# Designing a minibinder for a YokE-like PH domain

Our target is a YokE-like PH domain-containing protein from Bacillaceae.

Target sequence: MKKIREYLVDVAEEQLRDEVNTTSFTKSELELLPIILEDGETVHRVMSGRADQKLGKLMATNKRVIYLRTYSAGSSDMETFYFGEIQSITQNKTKGLSGQNVDLTFTDITGYAYTVYSILNFSVPSFLEYVHAMNDQ

Starting binder: MPPFRRRRRQRLNPDNLAEIILERLAAAGLAEAVGLERVEYLPGGEIRVRFAPDAPDDQVETVLAALREILRR

In silico complex, binder last:
């Protein structure tokens, strides 16, 4: 006989810090976080942003920056930039339909660059303050 | 750069998610659990774990306890 056990994945609130909590995420994102976060990794900042016409979550943890997108049919992807490997973060303020968008380009020490678009400006200063503090240590 | 390129971009399909779970079990010393046959990630955040029919009950419980710790259940 086979022994089969089934679990429901749910984010542990201990992985979320500061003003980040379960309401910061969609249900699909909450199902992924416990799996993709490393042991001892906690999420301290989160913002929404777009790439390739898809809305996702840009997160800053105690280890890295993660951009997580979820697709229909349970498919997802993520981009990762570990602290100590981010060479620069460039802000570009844009005239979106909202009129107050920021695009962030993360460039790592190898020259690889990734841009997250259409971020609401009000959240960017706190996010970058945290990321710069962590990356410069 | 590490000789195995660090994954900055990852697809998080069910097979890759299962692989991540197995890697975390390995980090906890449980990759070689003799009776562990398969870990599956299912839509809706369900994890299904299959053990060999003859898997020792104490190994089954050890793996399940590690999964609870990893998954915060």
């Amino acid at each position: 006989m086979k022994k089969i056990r089934e679990y429901l994945v749910d984010v542990a609130e201990e992985q979320l810090r500061d003003e980040v909590n379960t309401t910061s995420f969609t249900k699909s994102e909450l199902e992924l976080l416990p799996i993709i976060l490393e042991d001892g990794e906690t999420v301290h900042r989160v913002m929404s942003g777009r790439a390739d016409q898809k809305l996702g979550k840009l997160m800053a943890t105690n280890k890295r920056v993660i951009y997580l997108r979820t697709y229909s049919a349970g498919s997802s992807d993520m981009e990762t930039f570990y602290f100590g490997e981010i060479q620069s973060i460039t802000q570009n303020k844009t005239k979106g339909l909202s009129g107050q968008n920021v695009d962030l380009t993360f460039t790592d020490i190898t020259g690889y660059a990734y841009t997250v678009y259409s971020i609401l400006n009000f959240s960017v200063p706190s996010f970058l303050e945290y990321v710069h503090a962590m990356n410069d240590q | 750069m590490p000789p195995f390129r660090r994954r900055r971009r990852q697809r998080l399909n069910p097979d890759n998610l299962a692989e991540i779970i197995l890697e975390r079990l390995a980090a906890a010393g449980l990759a070689e659990a003799v009776g562990l046959e398969r870990v599956e990630y299912l839509p809706g955040g369900e994890i299904r774990v299959r053990f060999a029919p003859d898997a020792p009950d104490d190994q089954v419980e050890t793996v399940l306890a590690a999964l609870r710790e990893i998954l915060r259940r």

Every structure and outcome here comes from computation, and none has been measured.

## The strand edges and the first helix

We begin with three mutations in the binder: histidine in place of Arg9, glutamate in place of Arg11 and glutamine in place of Glu46. In the first strand, Arg9 rests on target Glu79, and Arg11 grazes target Ser76 and Asp77. In the third, Glu46 lies against target Glu6. Carrying these mutations, the modelled complex appears more stable than the starting one, so we keep them.

His9 hydrogen-bonds to target Glu79, and Gln46 to target Asp10. These bonds, with relief of the repulsion at position 46, may outweigh two costs: Glu11 sits near the acidic target Asp77, and binder Arg48 loses its salt bridge to target Glu6.

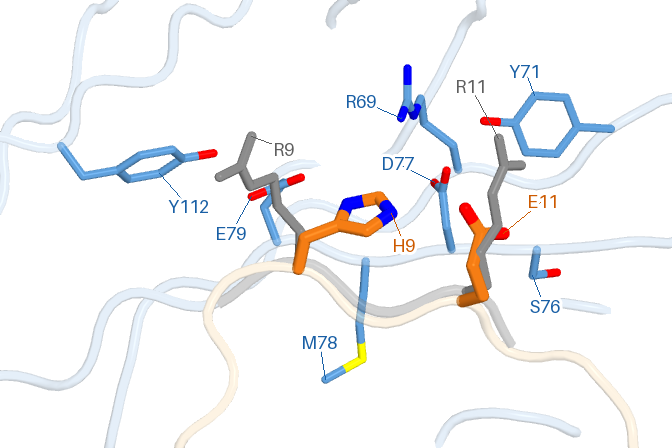
Histidine in place of Arg9 and glutamate in place of Arg11 near target Asp77 and Glu79, with old side chains gray, new ones orange and target residues blue. Here and below, any dashes link polar atoms that lie close in one sampled model; the discussion ignores those that don't recur across predictions.

Next come glutamate in place of Arg5, phenylalanine in place of Arg24 and lysine in place of Gln46. Arg5 brushes target Tyr82, and Gln46 bonds to target Asp10. From the first helix, Arg24 hydrogen-bonds to the target backbone at Pro34, Ile35 and Leu37 and pairs with target Asp39. This mutant is predicted to bind far more weakly than the best design so far. It finds no reliable placement. Phenylalanine cannot make arginine's polar bonds, a plausible cause, though the other mutations may contribute.

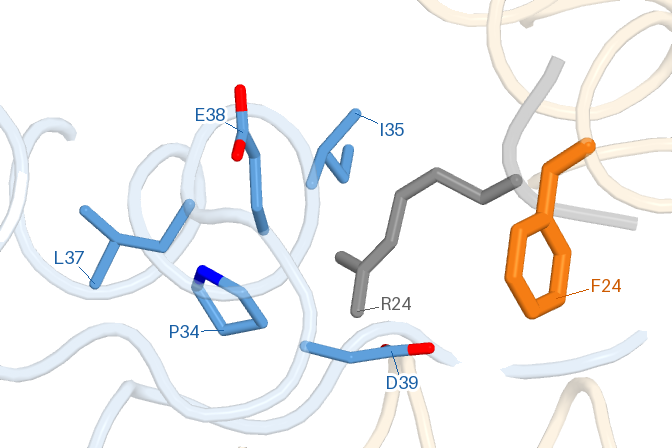
Phenylalanine in place of Arg24, laid onto the earlier pose beside target Pro34, Ile35, Leu37 and Asp39.

Now consider leucine in place of Ile21, a first-helix residue that leans on target Ile35. Given this mutation, binding is expected to about equal that of the best design so far, and Ile21 stays. Leucine keeps the contact, suggesting that either hydrophobic shape serves. Binder Arg68 and Leu71 also reach target Glu14, without evident benefit.

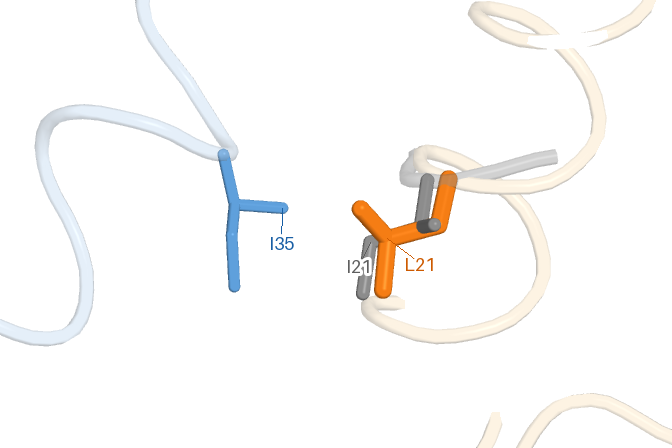
Leucine in place of Ile21, beside target Ile35.

What about valine in place of Gln10, which lies against target Met78 and pairs with its backbone? The predicted complex looks more stable than that of the best design so far, and we carry Val10 forward. The contacts are unchanged, so they do not explain the gain. Valine's preference for strands, and a nonpolar surface suited to methionine, may be responsible.

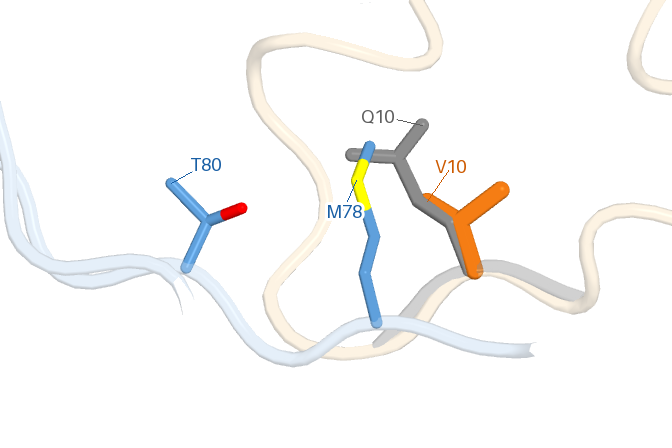
Valine in place of Gln10, near target Met78 and Thr80.

## The loops and the third strand

Here we have isoleucine in place of Leu12, tryptophan in place of Val49 and glutamine in place of Arg73. Leu12 nestles from a loop among target Ile36, Ser76, Asp77 and Met78. Val49 pairs with the backbone of target Tyr7, and Arg73 bonds to that of target Glu38. Predicted binding is far weaker than for the best design so far, with no convincing pose. Altered branching at 12 or bulk at 49 could disturb the fit, but we cannot separate the effects.

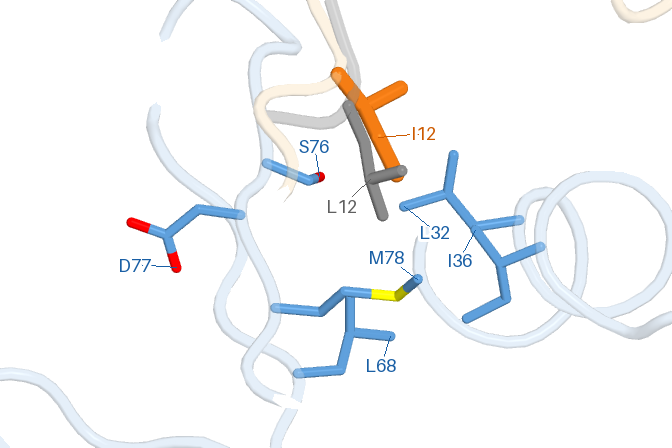
Isoleucine in place of Leu12, with target Ile36, Ser76, Asp77 and Met78.

The next mutant has threonine in place of Asn13, tryptophan in place of Arg48 and tryptophan in place of Ile70. Asn13 has no lasting partner, Arg48 lies across target Glu6 and Leu8, and Ile70 skims target Pro34. The mutant is expected to fall far short of the best design so far. The binder shifts, Trp48 meets target Met1 and Lys3, and the third strand loses its backbone bonds to target Val9 and Val11. Perhaps the large rings favor a poorer alignment.

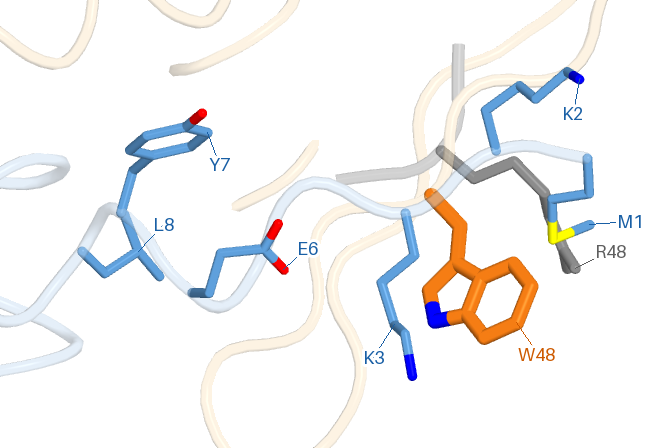
Tryptophan in place of Arg48, with target Met1, Lys3, Glu6 and Leu8.

Take leucine in place of Gly45, methionine in place of Ile47 and leucine in place of Ile70. Gly45 and Ile47 pair with the target backbone at Val11 and Val9, respectively, while Ile70 just reaches target Pro34. The modelled complex appears far less stable than that of the best design so far. No dependable arrangement emerges, possibly because the strand pairing leaves little room for a side chain at 45, although that mutation is not isolated.

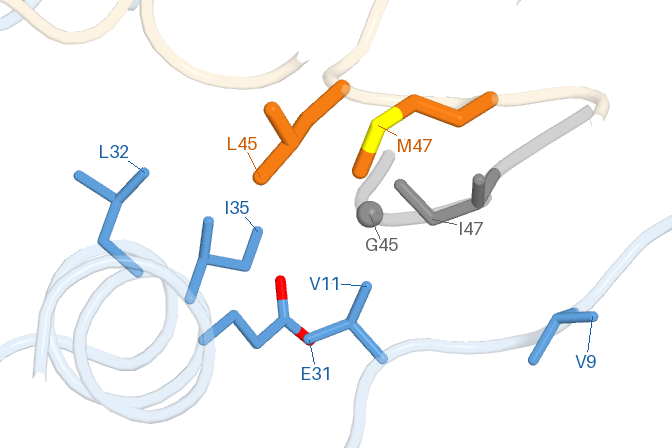
Leucine in place of Gly45 and methionine in place of Ile47, laid onto the earlier pose near target Val9 and Val11.

Now we put leucine in place of Ile47, isoleucine in place of Arg48 and lysine in place of Ala55. Ile47's side chain touches target Val11, Arg48 touches target Glu6 and Leu8, and Ala55, in a loop, has no regular contact. This mutant is predicted to show far weaker binding than the best design so far. Leu47 now meets target Leu8 and Ile48 meets target Met1, which suggests that the strand has slipped along its partner.

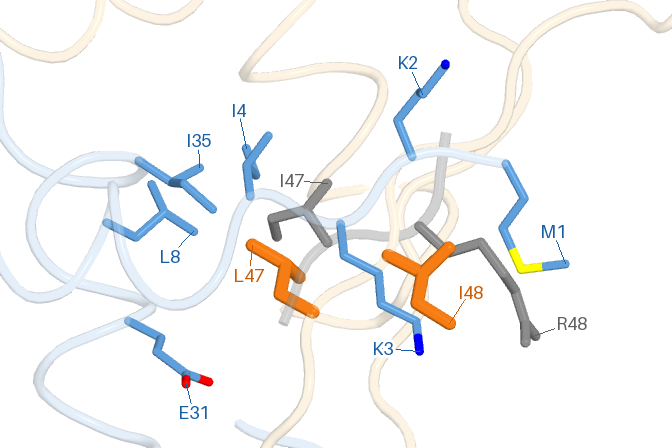
Leucine in place of Ile47 and isoleucine in place of Arg48 near target Met1 and Leu8, with the old binder laid onto the new pose.

## Around the helices

Next are methionine in place of Arg24, methionine in place of Arg48 and isoleucine in place of Leu64. Arg24 holds the target segment from Pro34 to Asp39, Arg48 covers target Glu6 and Leu8, and Leu64, in the second helix, meets target Tyr7. Binding is expected to fall far below that of the best design so far. The pose is unresolved. Methionine is long and flexible but lacks arginine's charge and hydrogen-bond donors, which may matter especially at 24.

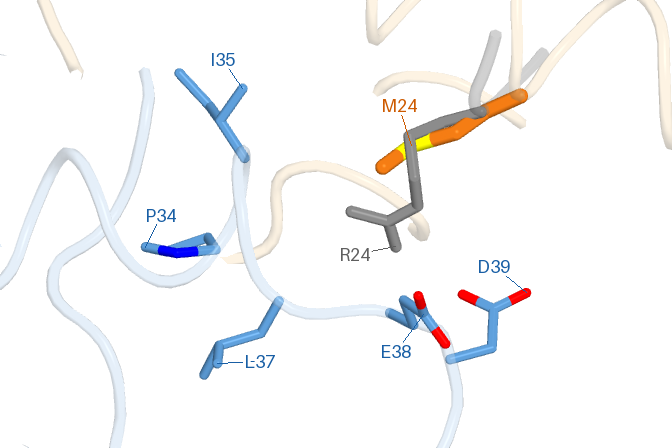
Methionine in place of Arg24, laid onto the earlier pose beside target Pro34, Ile35, Leu37 and Asp39.

Suppose we put glutamate in place of Ala28, a first-helix residue with no consistent target contact. The computed complex appears far less stable than that of the best design so far, and the binder has no clear position. The added acid may repel target Asp39 or distract binder Arg24, one helical turn away.

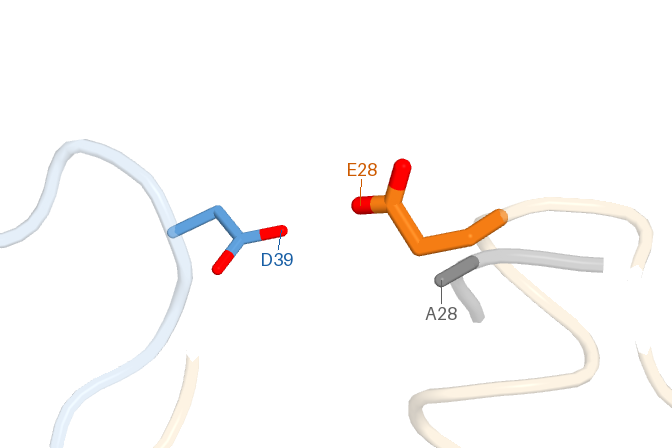
Glutamate in place of Ala28, laid onto the earlier pose near target Asp39.

Then come tyrosine in place of Leu12, valine in place of Gly45 and lysine in place of Val60. Leu12 sits by target Ile36 and Met78, Gly45 pairs with target Val11, and Val60 touches target Tyr7 from the second helix. Binding is predicted to be far weaker than for the best design so far. Without a trustworthy pose, we can only suspect crowding at 12 or 45, or an unwelcome charge at 60.

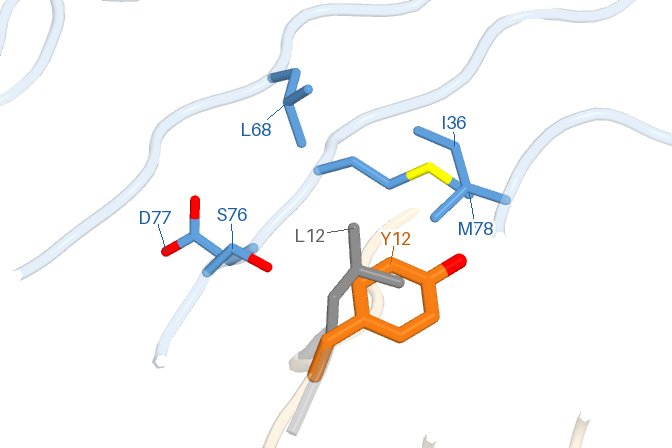
Tyrosine in place of Leu12, with target Ile36, Leu68 and Met78.

Consider leucine in place of Pro56, arginine in place of Ala66 and histidine in place of Arg72. The first two have no persistent contacts, and Arg72, in the tail, grazes target Ala12. This mutant is expected to surpass the best design so far in binding, and we keep all three mutations.

From the second helix, Arg66 forms a salt bridge with target Asp39. His72 bonds to the backbone of target Asp10 and rests on target Ala12, while Leu56 brushes target Arg5. The new polar bonds probably help, though no single mutation can claim the gain.

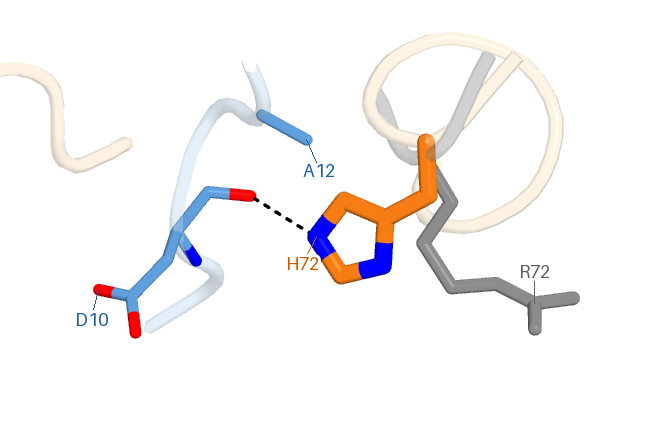
Histidine in place of Arg72, beside target Asp10 and Ala12.

## The paired strands and their flanks

Now we try valine in place of Met1, valine in place of Ile47 and alanine in place of Asp58. Of these binder residues, only Ile47 steadily engages the target, at Val9 and Val11. The modelled complex appears about as stable as that of the best design so far, which we retain. Val47 loses the packing against target Val11 but keeps the backbone bond to target Val9, perhaps the more important contact.

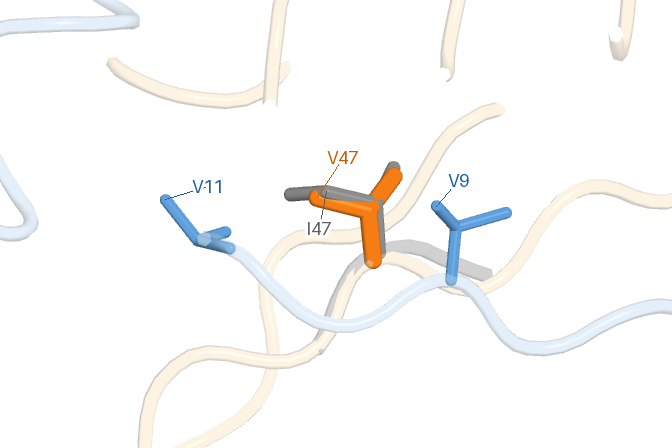
Valine in place of Ile47, beside target Val9 and Val11.

Another mutant has asparagine in place of Arg8, tyrosine in place of His9 and tyrosine in place of Phe51. Arg8, in a loop, forms a salt bridge with target Asp108 and contacts target Thr80 and Tyr112. His9 bonds to target Glu79, and Phe51 rests on target Tyr7. This mutant is predicted to show weaker binding than the best design so far. Asn8 hydrogen-bonds to target Asp108, Tyr9 bonds to target Asp77, and Tyr51 keeps the old contacts. The missing charge at 8 may be part of the cost.

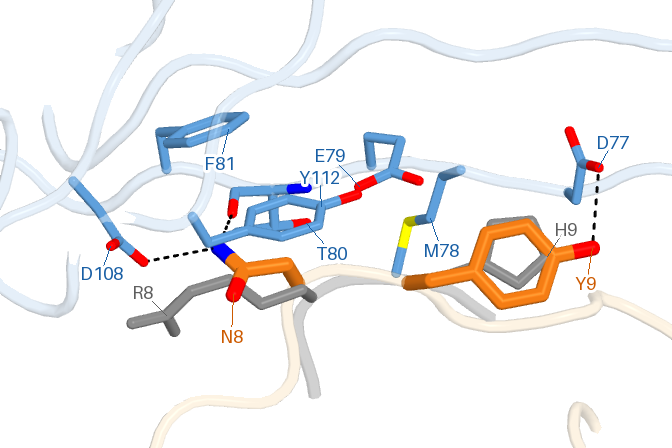
Asparagine in place of Arg8 and tyrosine in place of His9, near target Asp77, Glu79, Thr80 and Asp108.

Next we put tryptophan in place of Arg24, glutamate in place of Arg48 and phenylalanine in place of His72. Arg24 grips target Asp39 and the nearby backbone, Arg48 lies on target Glu6 and Leu8, and His72 contacts target Asp10 and Ala12. Expected binding falls far short of the best design so far, with no settled pose. Lost polar bonds at 24 and 72, and an acid facing target Glu6, could all contribute.

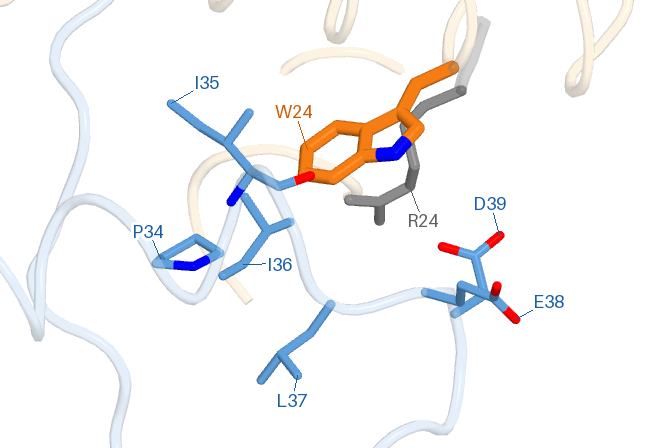
Tryptophan in place of Arg24, laid onto the earlier pose beside target Pro34 through Asp39.

What about methionine in place of Arg8, the partner of target Asp108, Thr80 and Tyr112? With this lone mutation, the predicted complex is less stable than that of the best design so far. Met8 keeps the backbone bond to target Thr80 and adds packing with target Phe81, but the salt bridge is gone, as are some contacts at the binder's far end. Packing apparently cannot replace charge here.

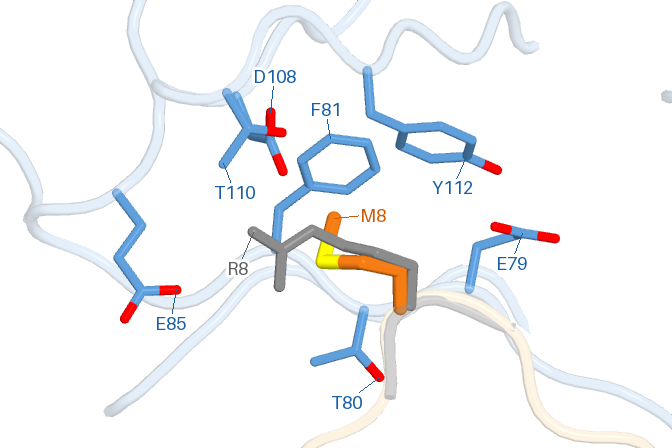
Methionine in place of Arg8, among target Thr80, Phe81, Asp108 and Tyr112.

We return to valine in place of Ile47, now alone, opposite target Val9 and Val11. Binding is predicted to be on par with the best design so far, and Ile47 stays. Again the backbone bond survives while the packing disappears, so isoleucine's extra carbon seems dispensable.

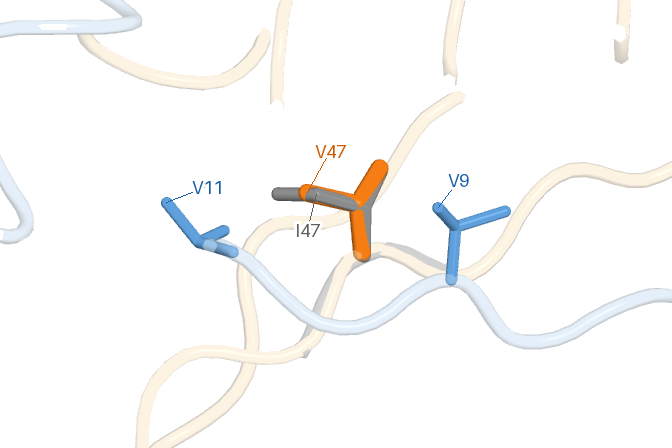
Valine in place of Ile47, with target Val9 and Val11.

Take tyrosine in place of Phe51 by itself. This third-strand residue pairs with the backbone of target Arg5 and leans on target Tyr7. The mutant is expected to fall short of the best design so far in binding, so we keep Phe51. Both contacts persist, while packing against target Glu6 passes from binder Arg48 to Arg50. That offers no clear explanation, though the added hydroxyl may be poorly accommodated.

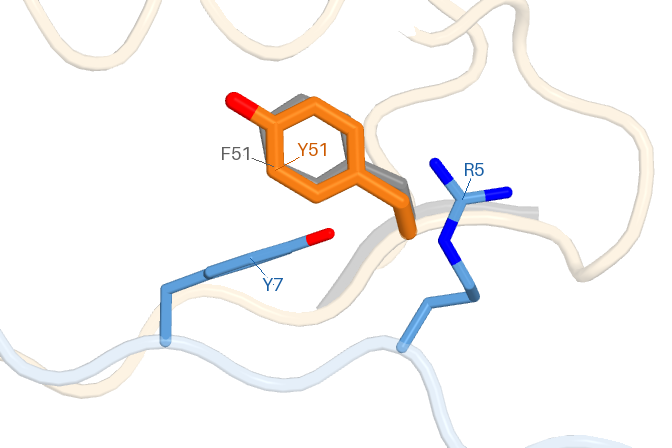
Tyrosine in place of Phe51, beside target Arg5 and Tyr7.

## The whole interface

The best design overall carries His9, Val10, Glu11, Gln46, Leu56, Arg66 and His72, and is predicted to bind far better than the starting design.

Its sequence: MPPFRRRRHVELNPDNLAEIILERLAAAGLAEAVGLERVEYLPGGQIRVRFAPDALDDQVETVLARLREILHR

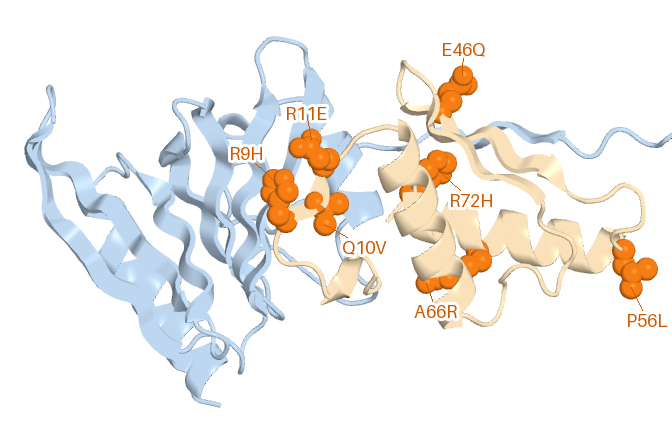
The whole complex, with the target pale blue, the binder pale orange and side chains that differ from the start as orange spheres.

So what does this target want? The predictions favor backbone pairing along two edges: binder residues 8 to 12 against target Ser76 to Thr80, and binder residues 45 to 51 against target Arg5 to Val11. On the binder, single mutations support arginine at 8, valine at 10 and phenylalanine at 51, while 47 accepts isoleucine or valine and 21 accepts isoleucine or leucine. Grouped mutations suggest, less firmly, keeping Leu12, Gly45 and Arg48, hydrogen-bonding side chains at 9, 46 and 72, and arginines at 24 and 66 facing target Asp39.

The predictions disfavor glutamate at binder position 28, a hydroxyl on the ring at 51 and loss of the charge at 8. With less certainty, they also argue against hydrophobic replacements for Arg24 and added bulk along the third strand.